# Mutating a minibinder against YtxJ

The target was the bacillithiol system redox-active protein YtxJ.

Target sequence: MNMTKVETIEELEVLVEKNEPYVLFKHSTTCPISHGAYTEFQAYCSEERAVPAYCLYVQDARDVSNRVAEQYSIKHESPQVLYIKDGMVVWNTSHWNIKKDALEENIK

Starting binder sequence: SELARLLEQIGQLWSELDLAEDDPQEYRRILRRLRRRIRQALAEAQREGNEEIVRQMRVFLRNNRRLRRRNRARMRREGLGGGDDDD

Predicted structure:
């Protein structure tokens, strides 16, 4: 599995301060849409990618999830994928639109 | 399409549910709105013959019932009344 779990504000701050491109998946363990999206994201991460992948579990890291929305001025959705580059969200998708092929097409 | 709009509304309500985790009465209200939209999407998917969405909406209804039962139990533990919902 080629994704790293983000659990704390400190971990998020490292990513923000580094300011290199990354993709972040917001997973909701109570949302059945999110289980399908998680499978798609795992399939995307099963292959080598130039952009590093991270995930957070909203129920376990609500403070991190809220901070992401504030940091990048992006509406919270769950499930949600955010492609962050140059300190801003350059592409995002949510819910049923989180598909492996969409991730491949938009995260380069 | 009507089904696409319903699915978008369902997604938005799930996002709202995440934000209401600490408010059991609001959580209950959102779960009820979710149930209504899921039933509507199920009916629409049945009319369109979209068997995949039918299957998903049935899973969503079972999940919704489970969450309502858990929230009802939480409300009773916290003294918030915990009205009944059908399963």
């Amino acid at each position: 599995m080629n994704m790293t779990k983000v659990e704390t504000i400190e971990e998020l701050e490292v990513l923000v301060e580094k300011n290199e491109p990354y993709v972040l998946f917001k997973h909701s363990t109570t949302c059945p849409i999110s289980h399908g999206a998680y499978t798609e994201f795992q399939a995307y991460c099963s292959e080598e990618r130039a952009v590093p992948a991270y995930c957070l579990y909203v129920q376990d890291a609500r403070d991190v999830s809220n901070r992401v929305a504030e940091q990048y001025s992006i509406k919270h959705e769950s499930p949600q994928v955010l492609y962050i580059k140059d300190g801003m969200v350059v592409w995002n998708t949510s819910h049923w639109n989180i598909k492996k092929d969409a991730l491949e097409e938009n995260i380069k | 399409s009507e089904l696409a709009r319903l699915l978008e509304q369902i997604g938005q309500l799930w996002s709202e549910l995440d934000l209401a985790e600490d408010d059991p009465q609001e959580y209950r209200r959102i779960l009820r709105r979710l149930r209504r939209r899921i039933r509507q999407a199920l009916a629409e998917a049945q009319r369109e013959g979209n068997e995949e969405i039918v299957r998903q909406m049935r899973v969503f209804l079972r999940n919704n019932r489970r969450l309502r039962r858990r929230n009802r139990a939480r409300m009773r533990r916290e003294g918030l009344g915990g009205g009944d919902d059908d399963d």

All structures and changes in binding described here were computed, not measured in experiments.

## Helices 1 and 3 and their surroundings

Round 1 changed Ile53 to Val in the binder's helix 3, and predicted binding stayed about the same. Neither side chain made a lasting contact with the target. The starting design remained the baseline, which was replaced only when a round improved on it.

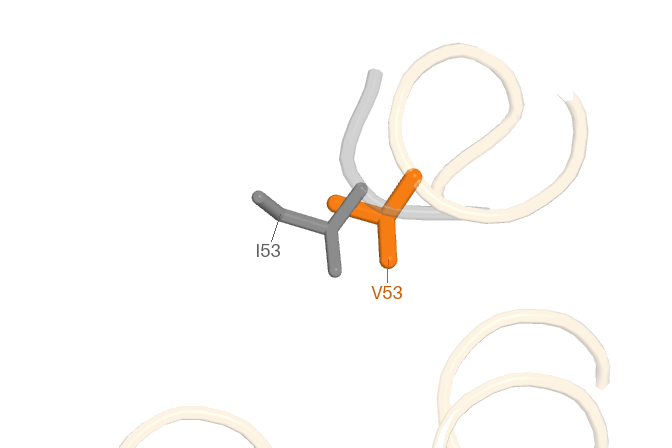
Ile53 to Val, with no target residue near enough to draw; close-ups show the old side chain in gray, the new one in orange and target residues in blue. Each close-up shows one of several predicted models, with close polar atoms joined by dashes; the description keeps to bonds found in a majority of the models.

Round 2, Glu8 to Asp in helix 1, left computed binding essentially level. The mutation shortened the side chain while keeping its negative charge, and neither version engaged the target steadily. Glu8 was retained.

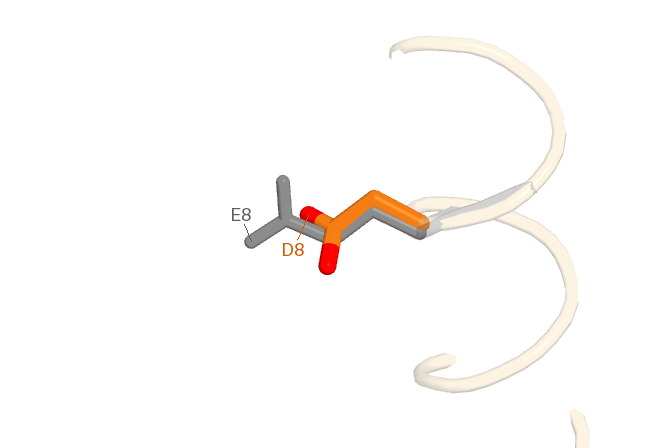
Glu8 to Asp, with no target residue close enough to show.

In round 3, Asn50 to Asp made little difference to predicted binding. The added charge sat in a binder loop that had no stable contact with YtxJ before or after, and the baseline stood.

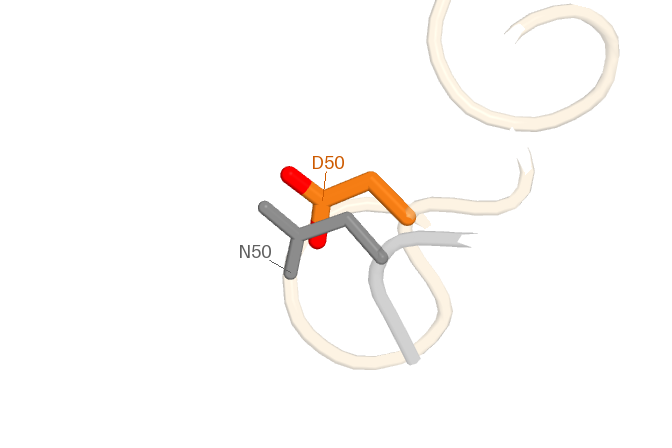
Asn50 to Asp, with no target residue within drawing range.

Round 4 combined Glu2 to Arg in helix 1 with Gln56 to Lys in helix 3, and computed binding went up. Position 2 had no steady target contact in either form. Gln56 had hydrogen-bonded to target Trp96, whereas Lys56 did not engage it. Binder Ile10 also stopped packing against Trp96, while binder Leu7 gained a backbone hydrogen bond to it. This rearrangement may have helped, as may the more positive charge, but neither mutation was tested alone. Both entered the baseline.

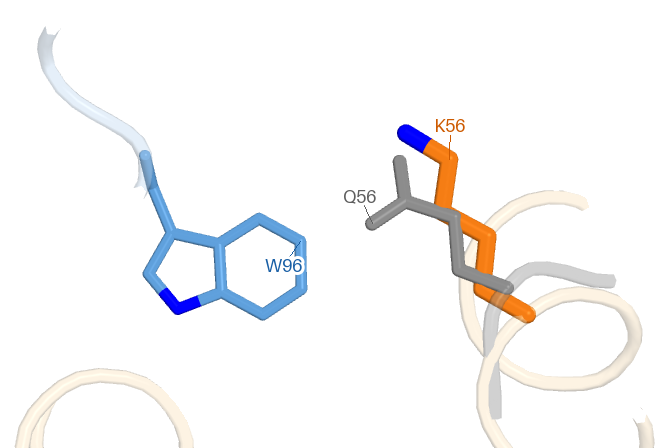
Gln56 to Lys, beside target Trp96.

## Helix 1 and the target's Ser28 to Ile33 segment

Round 5 changed Glu8 to Gln and Asp18 to Gly, both in helix 1. Predicted binding was far weaker, and the pair was discarded. The binder could no longer be placed reliably, so only the old contacts offered clues. Glu8 had merely grazed target Trp96, but Asp18 had hydrogen-bonded to target Ser28, Gln59 and Ser78, with a backbone hydrogen bond to target Arg62. Glycine has no carboxylate to accept such side-chain bonds and tends to destabilize helices, making position 18 the likelier cause, though it was not isolated.

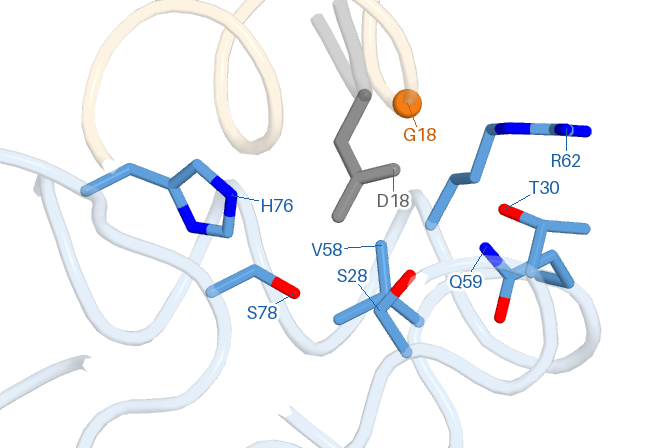
Asp18 to Gly, among target Ser28, Thr30, Val58, Gln59, Arg62, His76 and Ser78.

In round 6, Trp14 to Val in helix 1 and Glu21 to Asp in the following loop were together predicted to impair binding. The broad ring of Trp14 had rested against target Thr30, Cys31 and Pro32, while the smaller valine met Cys31 and Ile33. Asp21 preserved the salt bridge that Glu21 had made with target Arg62. Elsewhere, binder Asp18 gained packing against target Ser78 and binder Met57 against target Trp96, but binder Lys56 came near the like charge of target Lys99. Lost aromatic surface was a plausible, unproven explanation. Neither mutation was kept.

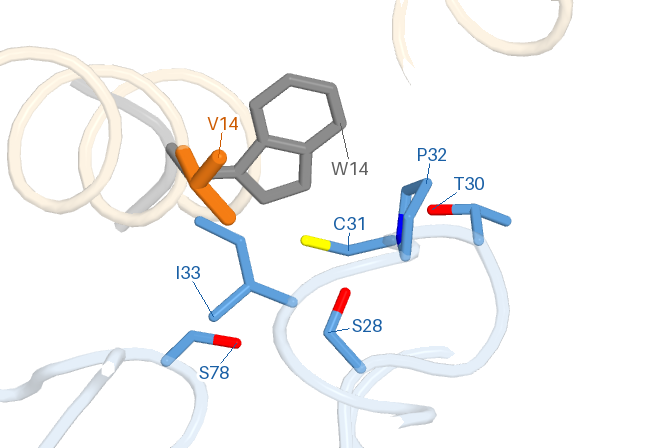
Trp14 to Val, with target Ser28, Thr30, Cys31, Pro32, Ile33 and Ser78.

## Helices 2 and 3 and the target's Trp96

Round 7 took Lys56 to Arg, with no appreciable change in computed binding. Arginine kept the positive charge and lay against target Trp96, which lysine had not done. The added contact brought no evident benefit, so Lys56 stayed.

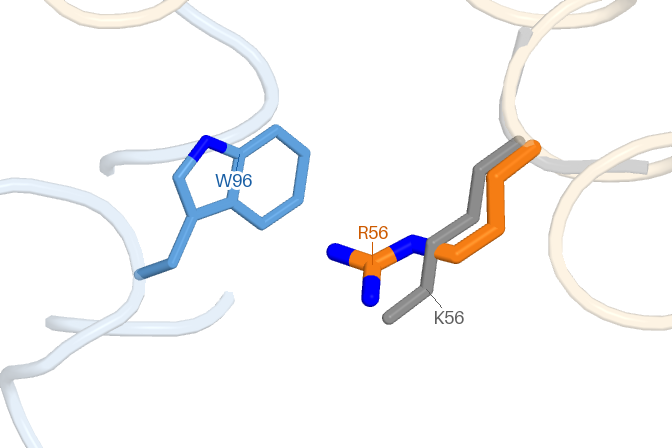
Lys56 to Arg, next to target Trp96.

Predicted binding also held steady in round 8, after Phe60 to Ile in helix 3. Phenylalanine had packed against a nonpolar patch formed by target Pro32, Ile33 and Trp96. Isoleucine kept Pro32 and Trp96 but lost Ile33, while binder Met57 settled against Trp96 and binder Asn63 against Pro32. These gains may have offset the loss. The baseline kept Phe60.

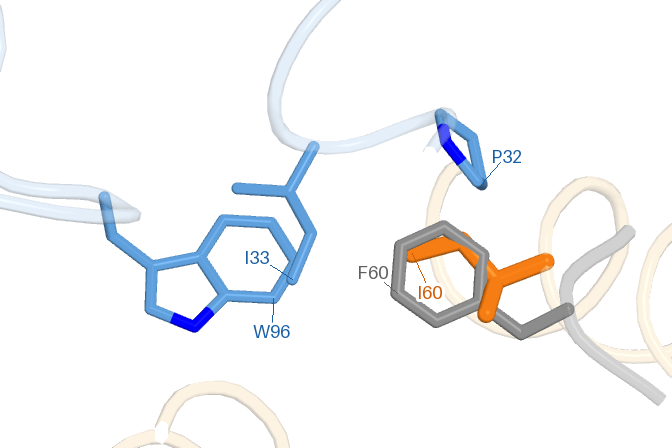
Phe60 to Ile, with target Pro32, Ile33 and Trp96.

Round 9 changed binder Arg47 to Ala in helix 2 and binder Arg62 to Ala in helix 3, and computed binding scarcely moved. Neither position held a target contact before or after, which probably explains why the charges were dispensable. The alanines were not adopted.

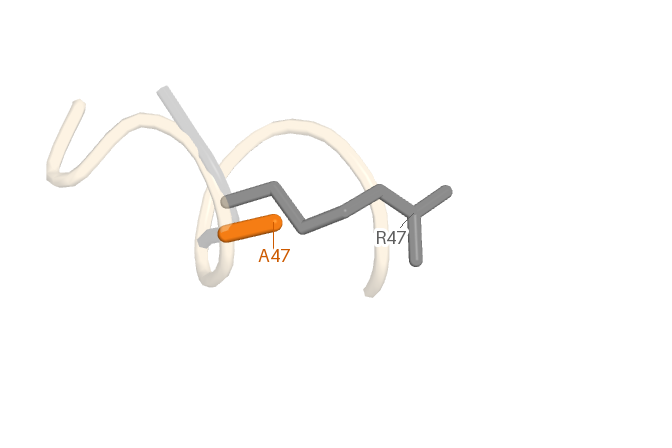
Arg47 to Ala, with no target residue near enough to appear.

## The target's His76 loop and Pro32 patch

Round 10 paired Ser15 to Lys in helix 1 with Phe60 to Trp. Computed binding fell sharply, and both were dropped. No trustworthy bound arrangement emerged. In the baseline, Ser15 had fitted against target Glu77 and hydrogen-bonded to target His95 and the backbone of target Ser78, while Phe60 covered the nonpolar patch. A long, charged lysine could have disrupted the serine's close polar fit, and tryptophan could have crowded the patch.

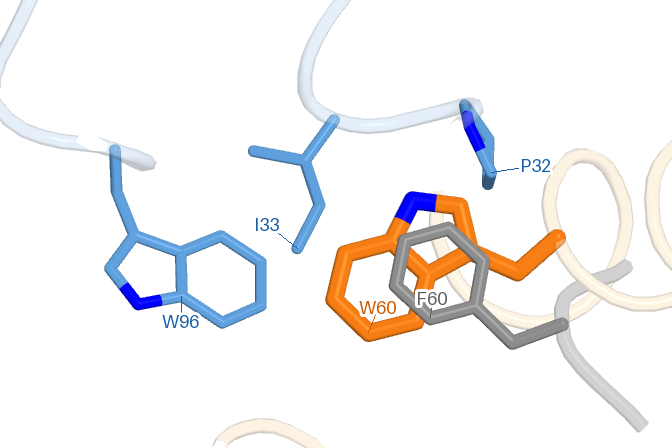
Phe60 to Trp, with target Pro32, Ile33 and Trp96.

Round 11 introduced Leu19 to Ala in helix 1 and Phe60 to Tyr, and predicted binding was weaker. Leu19 had leaned on target His76, whereas alanine only brushed target Arg62. Tyr60 retained phenylalanine's partners, target Pro32, Ile33 and Trp96. Either the lost leucine packing or the added hydroxyl might have been responsible, and the pair was set aside.

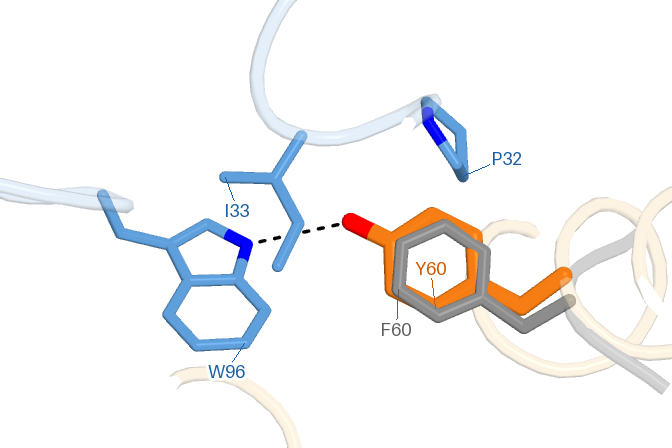
Phe60 to Tyr, beside target Pro32, Ile33 and Trp96.

Leu19 to Ile, in round 12, left predicted binding much as it was. Isoleucine packed against target His76 just as leucine had, suggesting that a nonpolar side chain of this size served with either branching pattern. Leu19 remained.

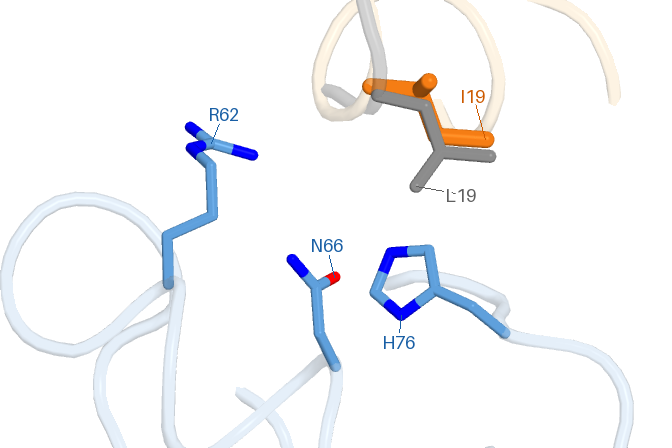
Leu19 to Ile, with target Arg62, Asn66 and His76.

Round 13 combined Phe60 to Trp with Asn63 to Thr, both in helix 3, and computed binding went down. Trp60 still covered target Pro32, Ile33 and Trp96. Asn63 had lightly touched target Thr30 and Pro32, and threonine grazed only Thr30. In helix 1, Leu7 lost its backbone hydrogen bond to target Trp96 and Trp14 lost its packing against target Thr30, although Asp18 gained contact with target Val58. The larger ring may have shifted the binder, but threonine's part could not be separated. The milder decline than in round 10 suggested that Lys15 had contributed there. The baseline was unchanged.

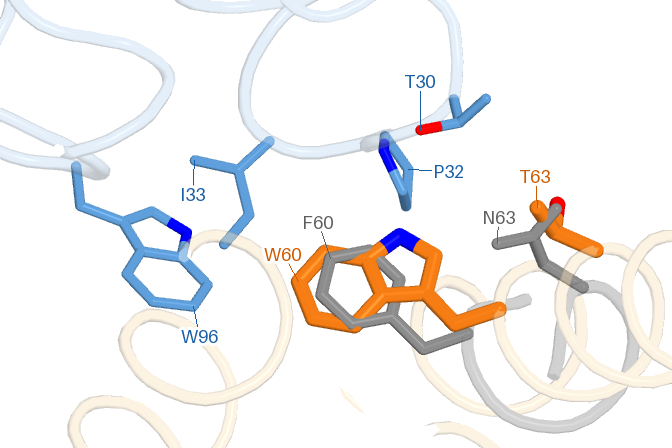
Phe60 to Trp and Asn63 to Thr, with target Thr30, Pro32, Ile33 and Trp96.

## The target surface from Trp96 to Thr30

In round 14, Leu7 to Ser and Leu19 to Ile, both in helix 1, were predicted to impair binding. Ser7 kept both the backbone hydrogen bond and the packing with target Trp96, and Ile19 still met target His76. Binder Trp14 lost contact with target Thr30, while binder Asp18 gained target Val58. Because Ile19 alone had been neutral, serine was the probable cause, perhaps because it offered the tryptophan less nonpolar surface. Neither mutation was carried forward.

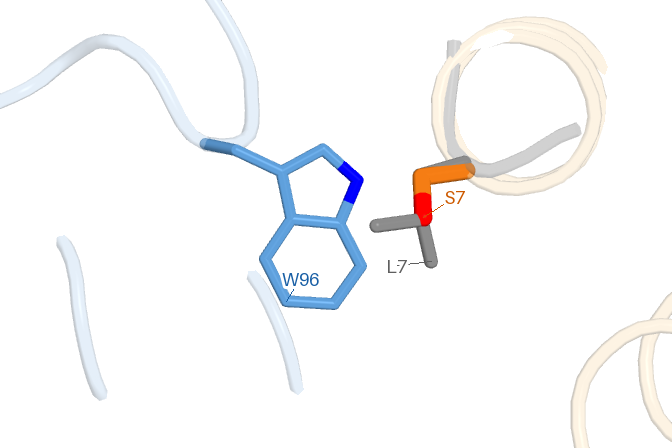
Leu7 to Ser, beside target Trp96.

Round 15 changed Phe60 to His, and predicted binding was far stronger. Histidine met the same target residues, Pro32, Ile33 and Trp96, and binder Met57 gained packing against Trp96. That methionine contact had also appeared in rounds 6 and 8 without an improvement, so the contacts did not explain the large gain. A compact, more polar ring may simply have suited the site better than phenylalanine or isoleucine. His60 joined the baseline.

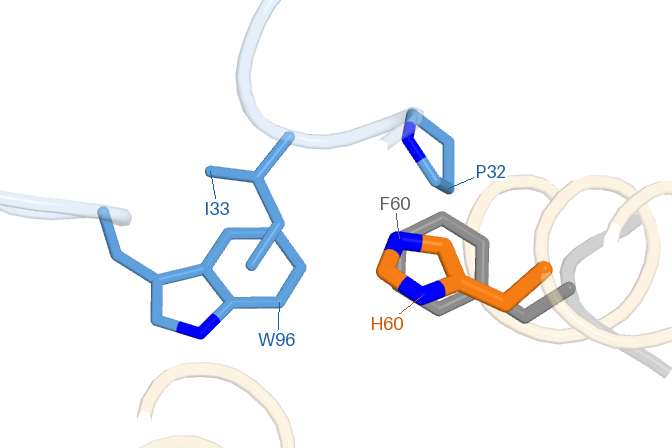
Phe60 to His, with target Pro32, Ile33 and Trp96.

Round 16, Asn63 to Gln, was predicted to improve binding. In the His60 baseline, Asn63 had rested against target Pro32. Glutamine kept that contact and added a hydrogen bond to the backbone of target Thr30, a bond asparagine had made in the starting design. The extra methylene plausibly brought the amide back within reach. Gln63 was kept.

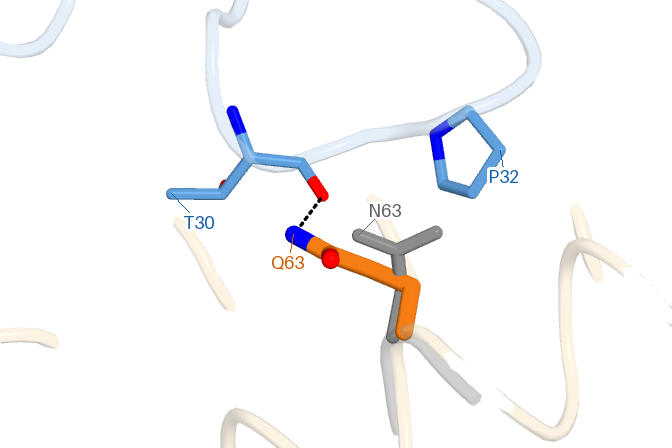
Asn63 to Gln, with target Thr30 and Pro32.

## The interface as a whole

The best design carried Glu2 to Arg, Gln56 to Lys, Phe60 to His and Asn63 to Gln. Its predicted binding was far stronger than that of the starting design, and its interface was modelled with confidence.

Final binder sequence: SRLARLLEQIGQLWSELDLAEDDPQEYRRILRRLRRRIRQALAEAQREGNEEIVRKMRVHLRQNRRLRRRNRARMRREGLGGGDDDD

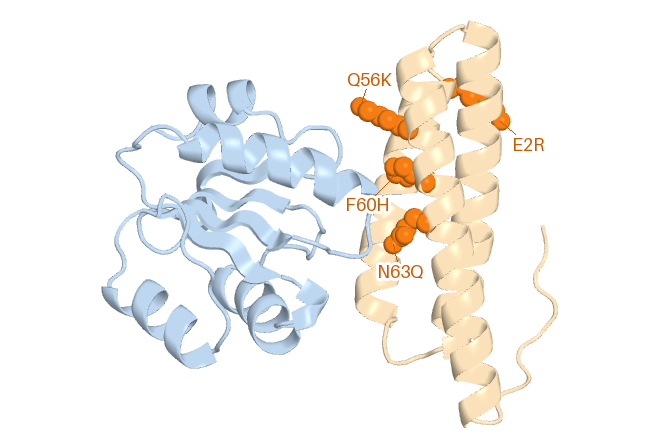
The final complex, with the target in pale blue, the binder in pale orange and side chains that differ from the start as orange spheres.

Along helix 1, the predictions favored large nonpolar side chains interspersed with short polar ones. Leu7 lay against target Trp96, Trp14 against target Cys31 and Pro32, and leucine or isoleucine at position 19 against target His76. A small Ser15 hydrogen-bonded to target Ser78 and His95, and an acidic Asp18 to target Ser28, Thr30, Gln59 and Ser78. Just beyond the helix, Glu21 paired with target Arg62. Binder Gly11 made a backbone hydrogen bond to target His95, and binder Gln12 bonded to target Lys75 and Glu77, though neither was varied.

On helix 3, the predictions favored histidine at position 60 against target Pro32, Ile33 and Trp96, with binder Met57 alongside, and glutamine at position 63 to reach the backbone of target Thr30. They disfavored shrinking positions 7, 14, 18 or 19, placing lysine at 15, and enlarging the ring at 60, although each of these warnings came from paired mutations. Rounds confined to positions with no target contact left computed binding about the same.